Design review: a minibinder for CATRA-Associated Small Protein domain-containing protein

Target sequence: MPRGLWKRGKDDDPARASAVREDAAELLRRARDWELSPTRWSVLDEILDSISAAETAGDLKQLAEATGDLRLLDPLRLTPLGPPPPDAPVKTQAPERTRERLNVLVHRLSSGKTGGNR

Starting binder sequence: SEEELERELREILEKYGAKFHISRELRSVEVLLKKPLPKEKFREMIKELREFMLKFGIDGVYIRHEAFGWIYGLERDGKPIFKGNPRYLLEQ

Modelled complex:
């Protein structure tokens, strides 16, 4: 029995790497259609920084963690129980720069290659 | 203190066989259920998670099940936010 499979195979497993990357890409595709407050878009931009850094470094753990943060930002994860408060922040579509960043990362993650500019 | 937060959350969730993710940026927690919980156990878990939120100043705890997706949410301003897929709770 190869010992590598017990100690480090999860980060090096091509099927696991592909699954982590596809999970991230799917959430990023959905994020293009989200409506968020400006503060929440700034949080998303920070998460995108983490995803980009993880992709460049080939760091699947960081990618999975950033994907978890992205999953928690999803405005549609739960059905609201009542009308929004009257002073709720105004929500917008993605700012143009953020939308372009989303498109780039979706493309990079969907192409199936480890990080870096190729 | 972040170590204490993570340790206490782990102690709570090990009793229910759940995994978790903590987001510092969102001051929020995802709880991932990998197996069914009976209704009484689910309610006990929610009570413990609410107390955890108050102790550590967590803004939200959101519960996802591998098979059913998002099923429940708690926010610090006091109300359960329902919620994704209620079929998980009905099928128990």
């Amino acid at each position: 029995m190869p010992r590598g499979l017990w100690k480090r195979g999860k980060d090096d497993d091509p099927a696991r790497a592909s699954a982590v990357r596809e999970d991230a890409a799917e959430l990023l595709r959905r994020a293009r259609d989200w409506e968020l407050s400006p503060t929440r878009w700034s949080v998303l931009d920070e998460i995108l920084d983490s995803i980009s850094a993880a992709e460049t470094a080939g760091d699947l753990k960081q990618l999975a963690e950033a994907t978890g943060d992205l999953r928690l930002l999803d405005p549609l994860r739960l059905t609201p129980l009542g009308p929004p408060p009257p002073d709720a922040p105004v929500k917008t579509q993605a700012p143009e720069r953020t939308r372009e960043r989303l498109n780039v990362l979706v493309h990079r993650l969907s192409s199936g290659k480890t990080g870096g500019n190729r | 203190s972040e170590e204490e937060l993570e340790r206490e959350l782990r102690e709570i969730l090990e009793k229910y066989g759940a995994k978790f993710h903590i987001s510092r940026e969102l001051r929020s927690v995802e709880v991932l259920l990998k197996k069914p919980l009976p209704k009484e156990k689910f309610r006990e878990m929610i009570k413990e998670l609410r107390e955890f939120m108050l102790k550590f100043g967590i803004d939200g705890v959101y519960i996802r099940h591998e098979a059913f997706g998002w099923i429940y949410g708690l926010e610090r301003d006091g109300k359960p936010i329902f919620k994704g897929n209620p079929r998980y709770l009905l099928e128990q």

All structures and outcomes here were computed rather than measured, and real binding may differ.

1. The mutant containing Phe82Glu was predicted to bind the target far more tightly than the starting design. Phe82, on the binder's fifth strand, had rested against target Leu81, whereas the glutamate made no steady contact. Elsewhere, binder Ser28 met target Leu72 and binder Trp70 gained packing and a hydrogen bond with target Asp74, while binder Tyr62 lost its hydrogen bond to target Arg77. The benefit may therefore have been indirect. This mutant became the baseline.

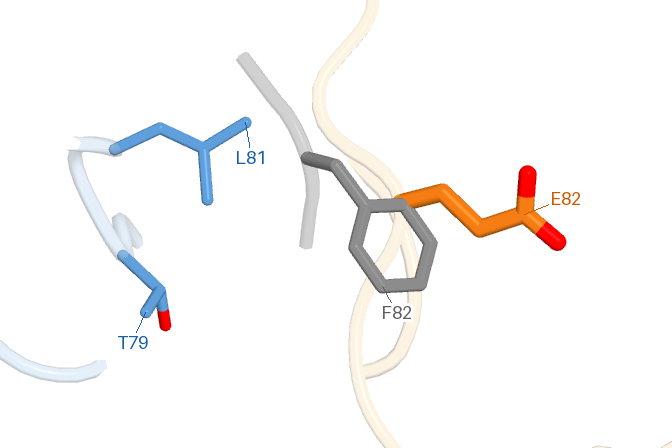
Phe82Glu, with the old side chain in gray, the new one in orange, and target Thr79 and Leu81 in blue. Dashes in these pictures mark polar contacts in a single prediction; some don't hold up in repeat predictions, and the text doesn't count them.

2. When Trp70Tyr was put into the binder, predicted affinity fell sharply. On the fourth strand, the tryptophan had contacted target Arg71, Asp74, Leu76 and Arg77, hydrogen bonding to Asp74. The mutant could not be placed reliably on the target. Tyrosine's smaller ring probably could not reproduce both the indole's broad surface and its bonding geometry.

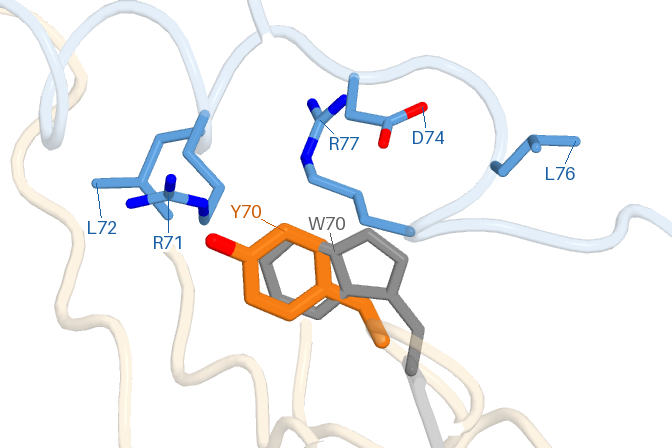
Trp70Tyr laid onto the baseline pose, with target Arg71, Asp74, Leu76 and Arg77.

3. Glu75Gly against the baseline gave a large predicted advantage to the baseline. Glu75, on the binder's fourth strand, had only grazed target Leu78, and the mutant's placement was uncertain. That marginal contact did not explain the loss, although glycine's flexibility may have destabilized the strand.

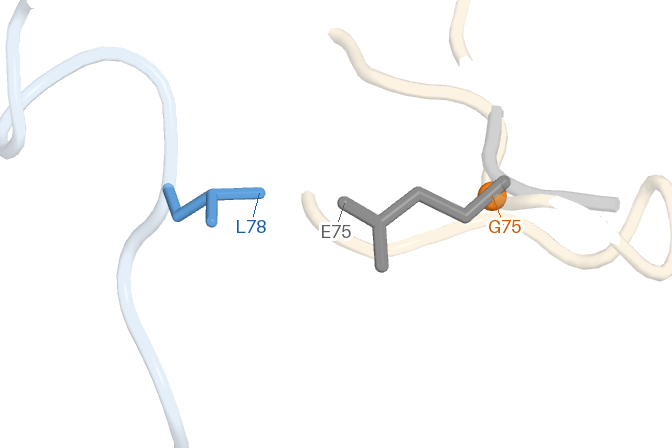
Glu75Gly laid onto the baseline pose, with target Leu78.

4. Introducing His21Asp brought a steep decline in modelled binding. On the binder's first strand, the histidine had lain against target Glu65 and Gly68 and hydrogen bonded to both the backbone and side chain of target Asp69. No dependable complex emerged for the mutant. Aspartate likely gave up those bonds while bringing a negative charge to an acidic stretch of helix.

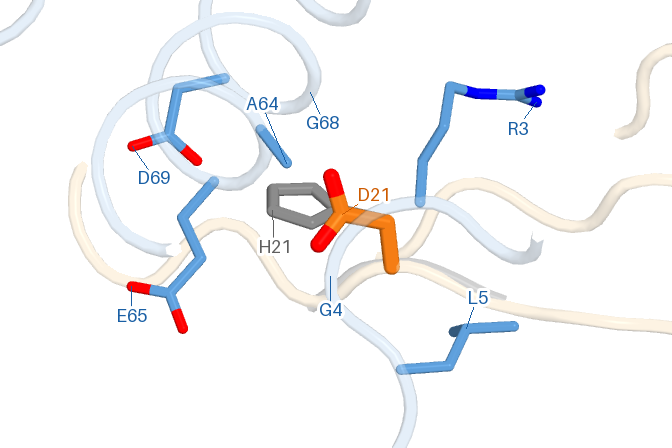
His21Asp overlaid on the baseline pose, with target Glu65, Gly68 and Asp69.

5. Predicted affinity with Glu25His showed a decline from the baseline. In a binder loop, Glu25 had sat near the like charge of target Asp69, and histidine instead nestled against target Glu46, Ile47 and Asp69. Binder Leu26 gained contact with target Val43, as did binder Trp70 with target Leu78. However, Trp70 lost its packing and hydrogen bond with target Asp74, and binder Ser28 left target Leu72. Those losses may have outweighed the new contacts.

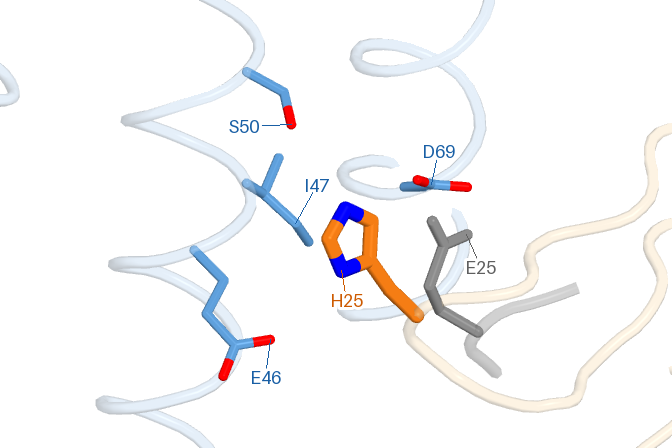
Glu25His, with target Glu46, Ile47, Ser50 and Asp69.

6. The computed verdict on Leu26Lys was far worse binding. This binder loop leucine had tucked against Leu72 and Leu73 on a target helix, and the lysine mutant had no well-defined position on the target. Burying a charged amine against these leucines would presumably have been costly.

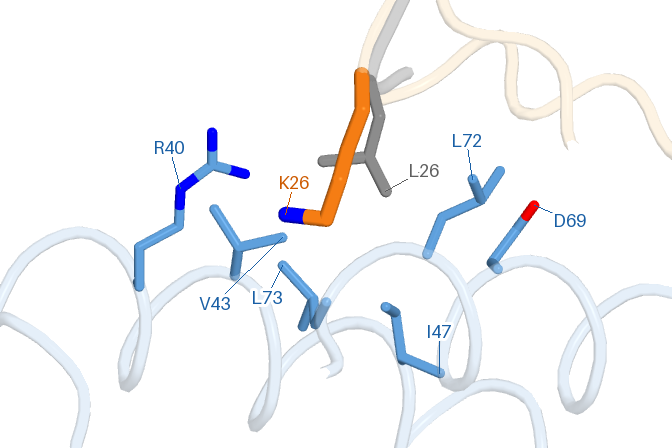
Leu26Lys laid onto the baseline pose, with target Arg40, Val43, Leu72 and Leu73.

7. The sequence containing Glu30Arg was expected to bind much more loosely. Glu30, on the binder's second strand, had leaned on target Leu72 in the baseline and had also formed a salt bridge with target Arg71 in the starting design. The mutant's binding mode was unresolved, but arginine may have been too bulky here, or repelled by Arg71.

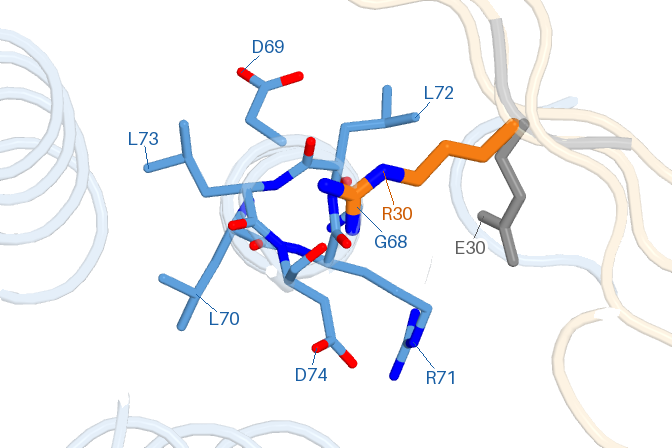
Glu30Arg overlaid on the baseline pose, with target Arg71 and Leu72.

8. With Glu30Asp in the binder, predicted affinity fell. Aspartate kept both the negative charge and the contact with target Leu72, but the binder shifted on the target. Charge alone thus seemed insufficient, and glutamate's extra methylene may have provided the spacing that suited the baseline arrangement.

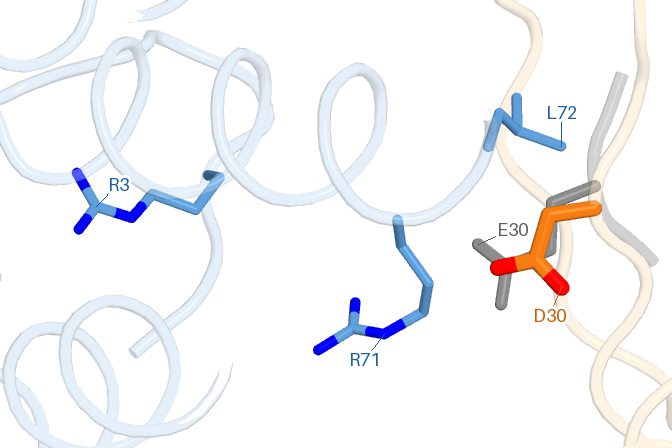
Glu30Asp, with target Arg3, Arg71 and Leu72.

9. Between Ser23Arg and the baseline, the prediction strongly favored the baseline. Ser23, on the binder's first strand, had hydrogen bonded to target Asp69. Although arginine can pair with aspartate, the mutant found no convincing fit, which suggested that this site had room only for a short side chain.

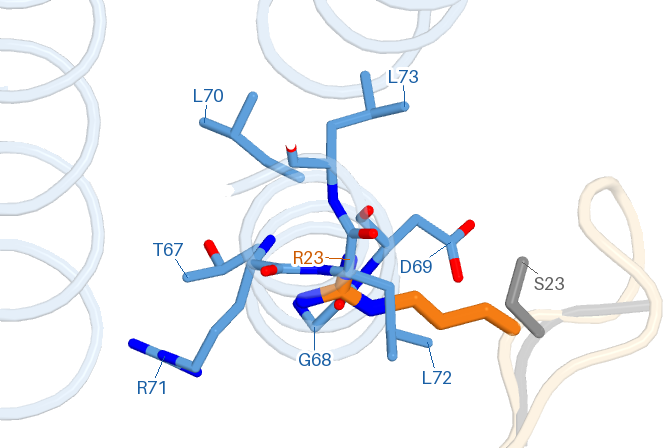
Ser23Arg laid onto the baseline pose, with target Gly68, Asp69 and Leu72.

10. Introducing Glu30Tyr produced a large decline in predicted binding. The binder's glutamate had contacted target Leu72, and the mutant could not be positioned with confidence. An aromatic ring can sit well against leucine, but this result, alongside those for arginine and aspartate, pointed to a need for glutamate's particular size and charge.

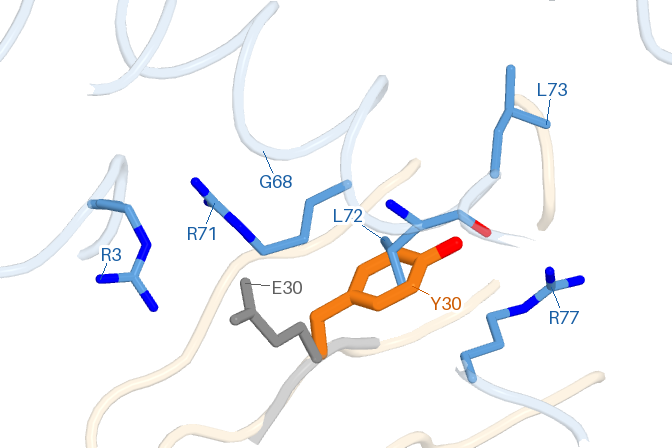
Glu30Tyr overlaid on the baseline pose, with target Gly68, Arg71 and Leu72.

11. Computed affinity for Trp70Gln was far below the baseline. The binder's tryptophan had spanned target Arg71, Asp74, Leu76 and Arg77, and no trustworthy arrangement was found with glutamine. Glutamine can also donate a hydrogen bond, so the indole's shape and surface probably mattered beyond its bond to Asp74.

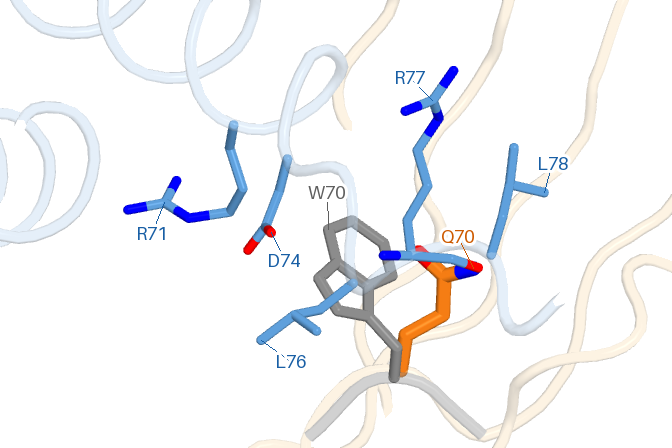
Trp70Gln laid onto the baseline pose, with target Arg71, Asp74, Leu76 and Arg77.

12. Arg64Glu was judged far worse in predicted binding. Arg64, on the binder's third strand, had lain against target Arg71 despite their shared positive charge. Reversing the charge might have offered a salt bridge, yet it left the complex poorly defined. The long arginine may have supplied useful packing, or glutamate may have been unfavorable alongside the binder's own acidic residues.

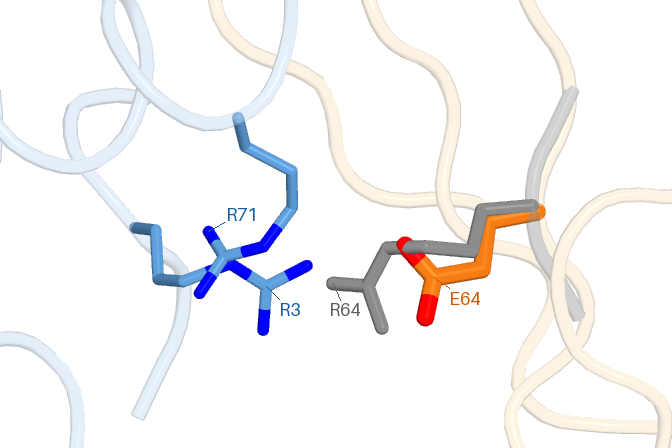
Arg64Glu overlaid on the baseline pose, with target Arg3 and Arg71.

13. The mutant carrying Phe20Ile was predicted to bind far more loosely. Phe20, on the binder's first strand, had made no lasting contact with the target, and the mutant's placement was unreliable. Contacts did not explain this result. The ring may have supported the fold that presented binder His21 and Ser23.

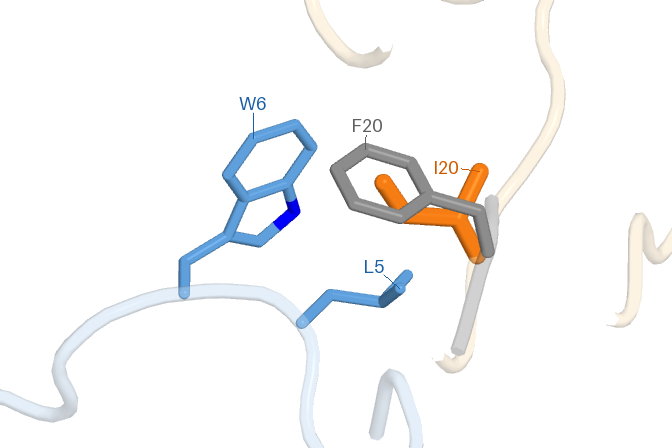
Phe20Ile laid onto the baseline pose, with target Leu5 and Trp6.

14. When Glu25Gly went into the binder, modelled affinity dropped. Glycine removed the negative charge near target Asp69 but made no steady contact of its own. As with histidine, relieving the repulsion was not enough, and glycine may also have made the loop too mobile.

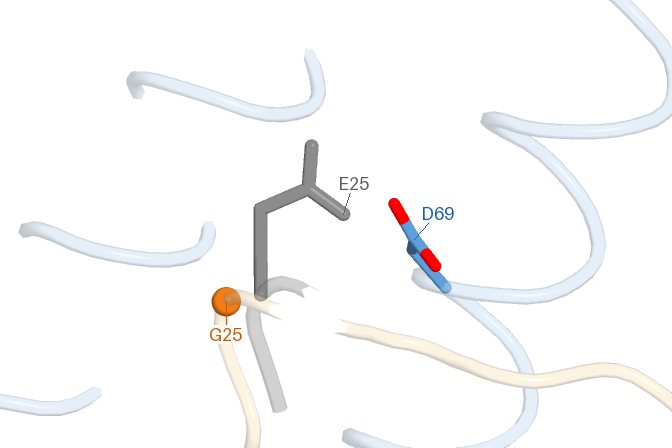
Glu25Gly, with target Asp69.

15. Comparing Val29Gln with the baseline left the baseline far ahead in predicted binding. Val29, on the binder's second strand, had only brushed target Leu72, and the mutant had no clear binding orientation. So light a contact did not account for the loss. Replacing a nonpolar, strand-favoring residue with a polar one may have disturbed the binder's sheet.

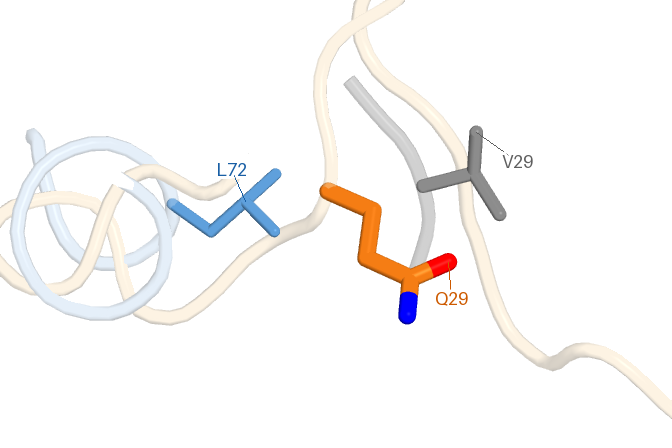
Val29Gln overlaid on the baseline pose, with target Leu72.

16. Introducing Glu25Arg brought an improvement in predicted binding. Where the binder's glutamate had faced the like charge of target Asp69, arginine formed salt bridges with target Glu46 and Asp69, lay against Ile47 and hydrogen bonded to Ser50. Its reach and sustained positive charge, which neither histidine nor glycine offered, probably suited this acidic site. The mutation joined Phe82Glu in the new baseline.

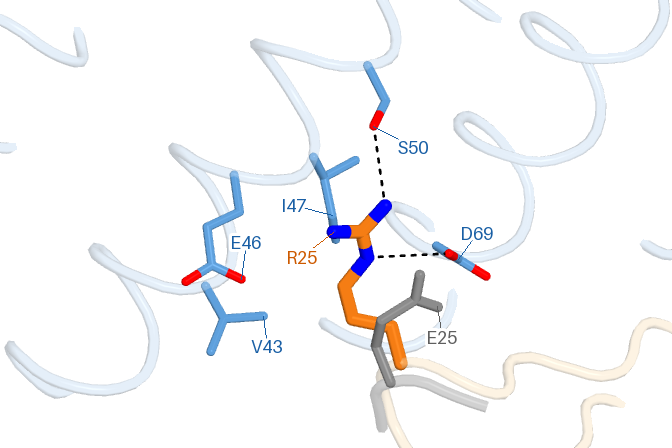
Glu25Arg, with target Glu46, Ile47, Ser50 and Asp69.

17. Expected affinity with Tyr62Ala declined from the new baseline. On the binder's third strand, the tyrosine had covered target Leu72, Arg77 and Leu78, whereas alanine reached only Arg77. Lost nonpolar contact with the leucines was the likely cost.

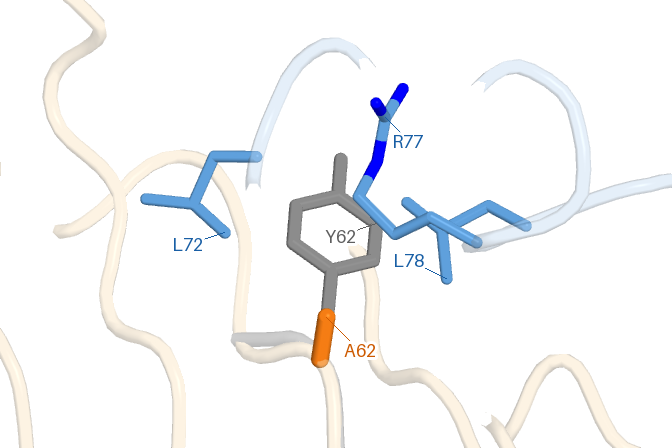
Tyr62Ala, with target Leu72, Arg77 and Leu78.

18. For Trp70Tyr, now made alongside binder Arg25, the computed call was far worse binding. Tyrosine kept contact with target Arg71 and Arg77 and added Leu78, but lost Leu76 and Asp74, including the hydrogen bond. Binder Lys83 also traded its hydrogen bond to the backbone of target Leu76 for contact with target Leu78. The added packing apparently could not make up for these losses.

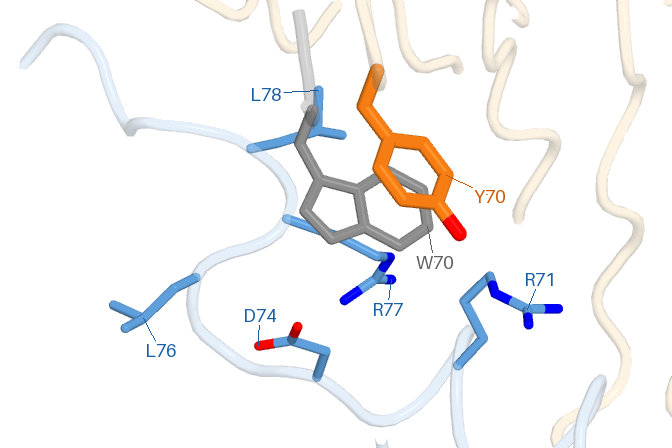
Trp70Tyr, with target Arg71, Asp74, Leu76, Arg77 and Leu78.

The best design overall was mutant 16, which carried Phe82Glu and Glu25Arg and was predicted to bind far better than the starting design.

Final binder sequence: SEEELERELREILEKYGAKFHISRRLRSVEVLLKKPLPKEKFREMIKELREFMLKFGIDGVYIRHEAFGWIYGLERDGKPIEKGNPRYLLEQ

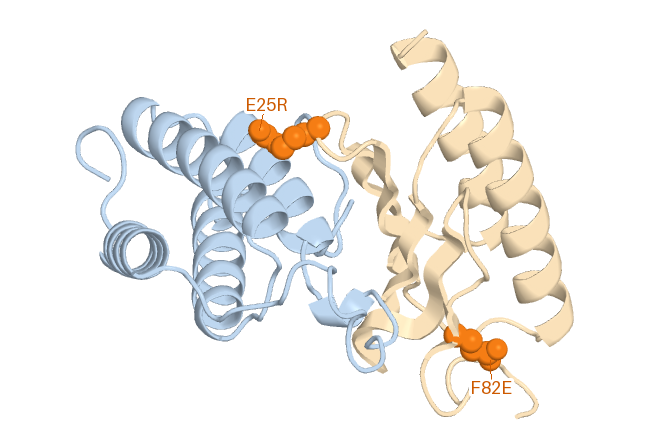
The final complex, with the target in pale blue, the binder in pale orange, and the Glu25Arg and Phe82Glu side chains as orange spheres.

The predictions favored a binder that met the target's acidic Glu46 and Asp69 with well-placed hydrogen bond donors and positive charge: histidine at binder position 21, a small serine at 23 and a long arginine at 25. Around target Leu72, Leu73 and Leu78, they favored nonpolar surface from binder Leu26 and Tyr62, with glutamate at 30 beside Leu72. Along the target's stretch from Arg71 to Arg77, they strongly favored tryptophan at binder position 70, and they preferred arginine to glutamate at 64 despite the neighboring positive charge. Glutamate was preferred to phenylalanine at 82, although it made no steady contact. Binder Ile81 touched target Leu78 and binder Lys83 bonded to the backbone of target Leu76, but neither was varied.

The predictions argued against an acid at binder position 21, a lysine at 26, bulky side chains at 23 or 30, and smaller ones at 30, 62 or 70. At 25, histidine and glycine fared worse than even the like-charged glutamate. Keeping binder Phe20, Val29 and Glu75 was also favored: they had little or no contact with the target, yet the mutation tried at each greatly weakened predicted binding.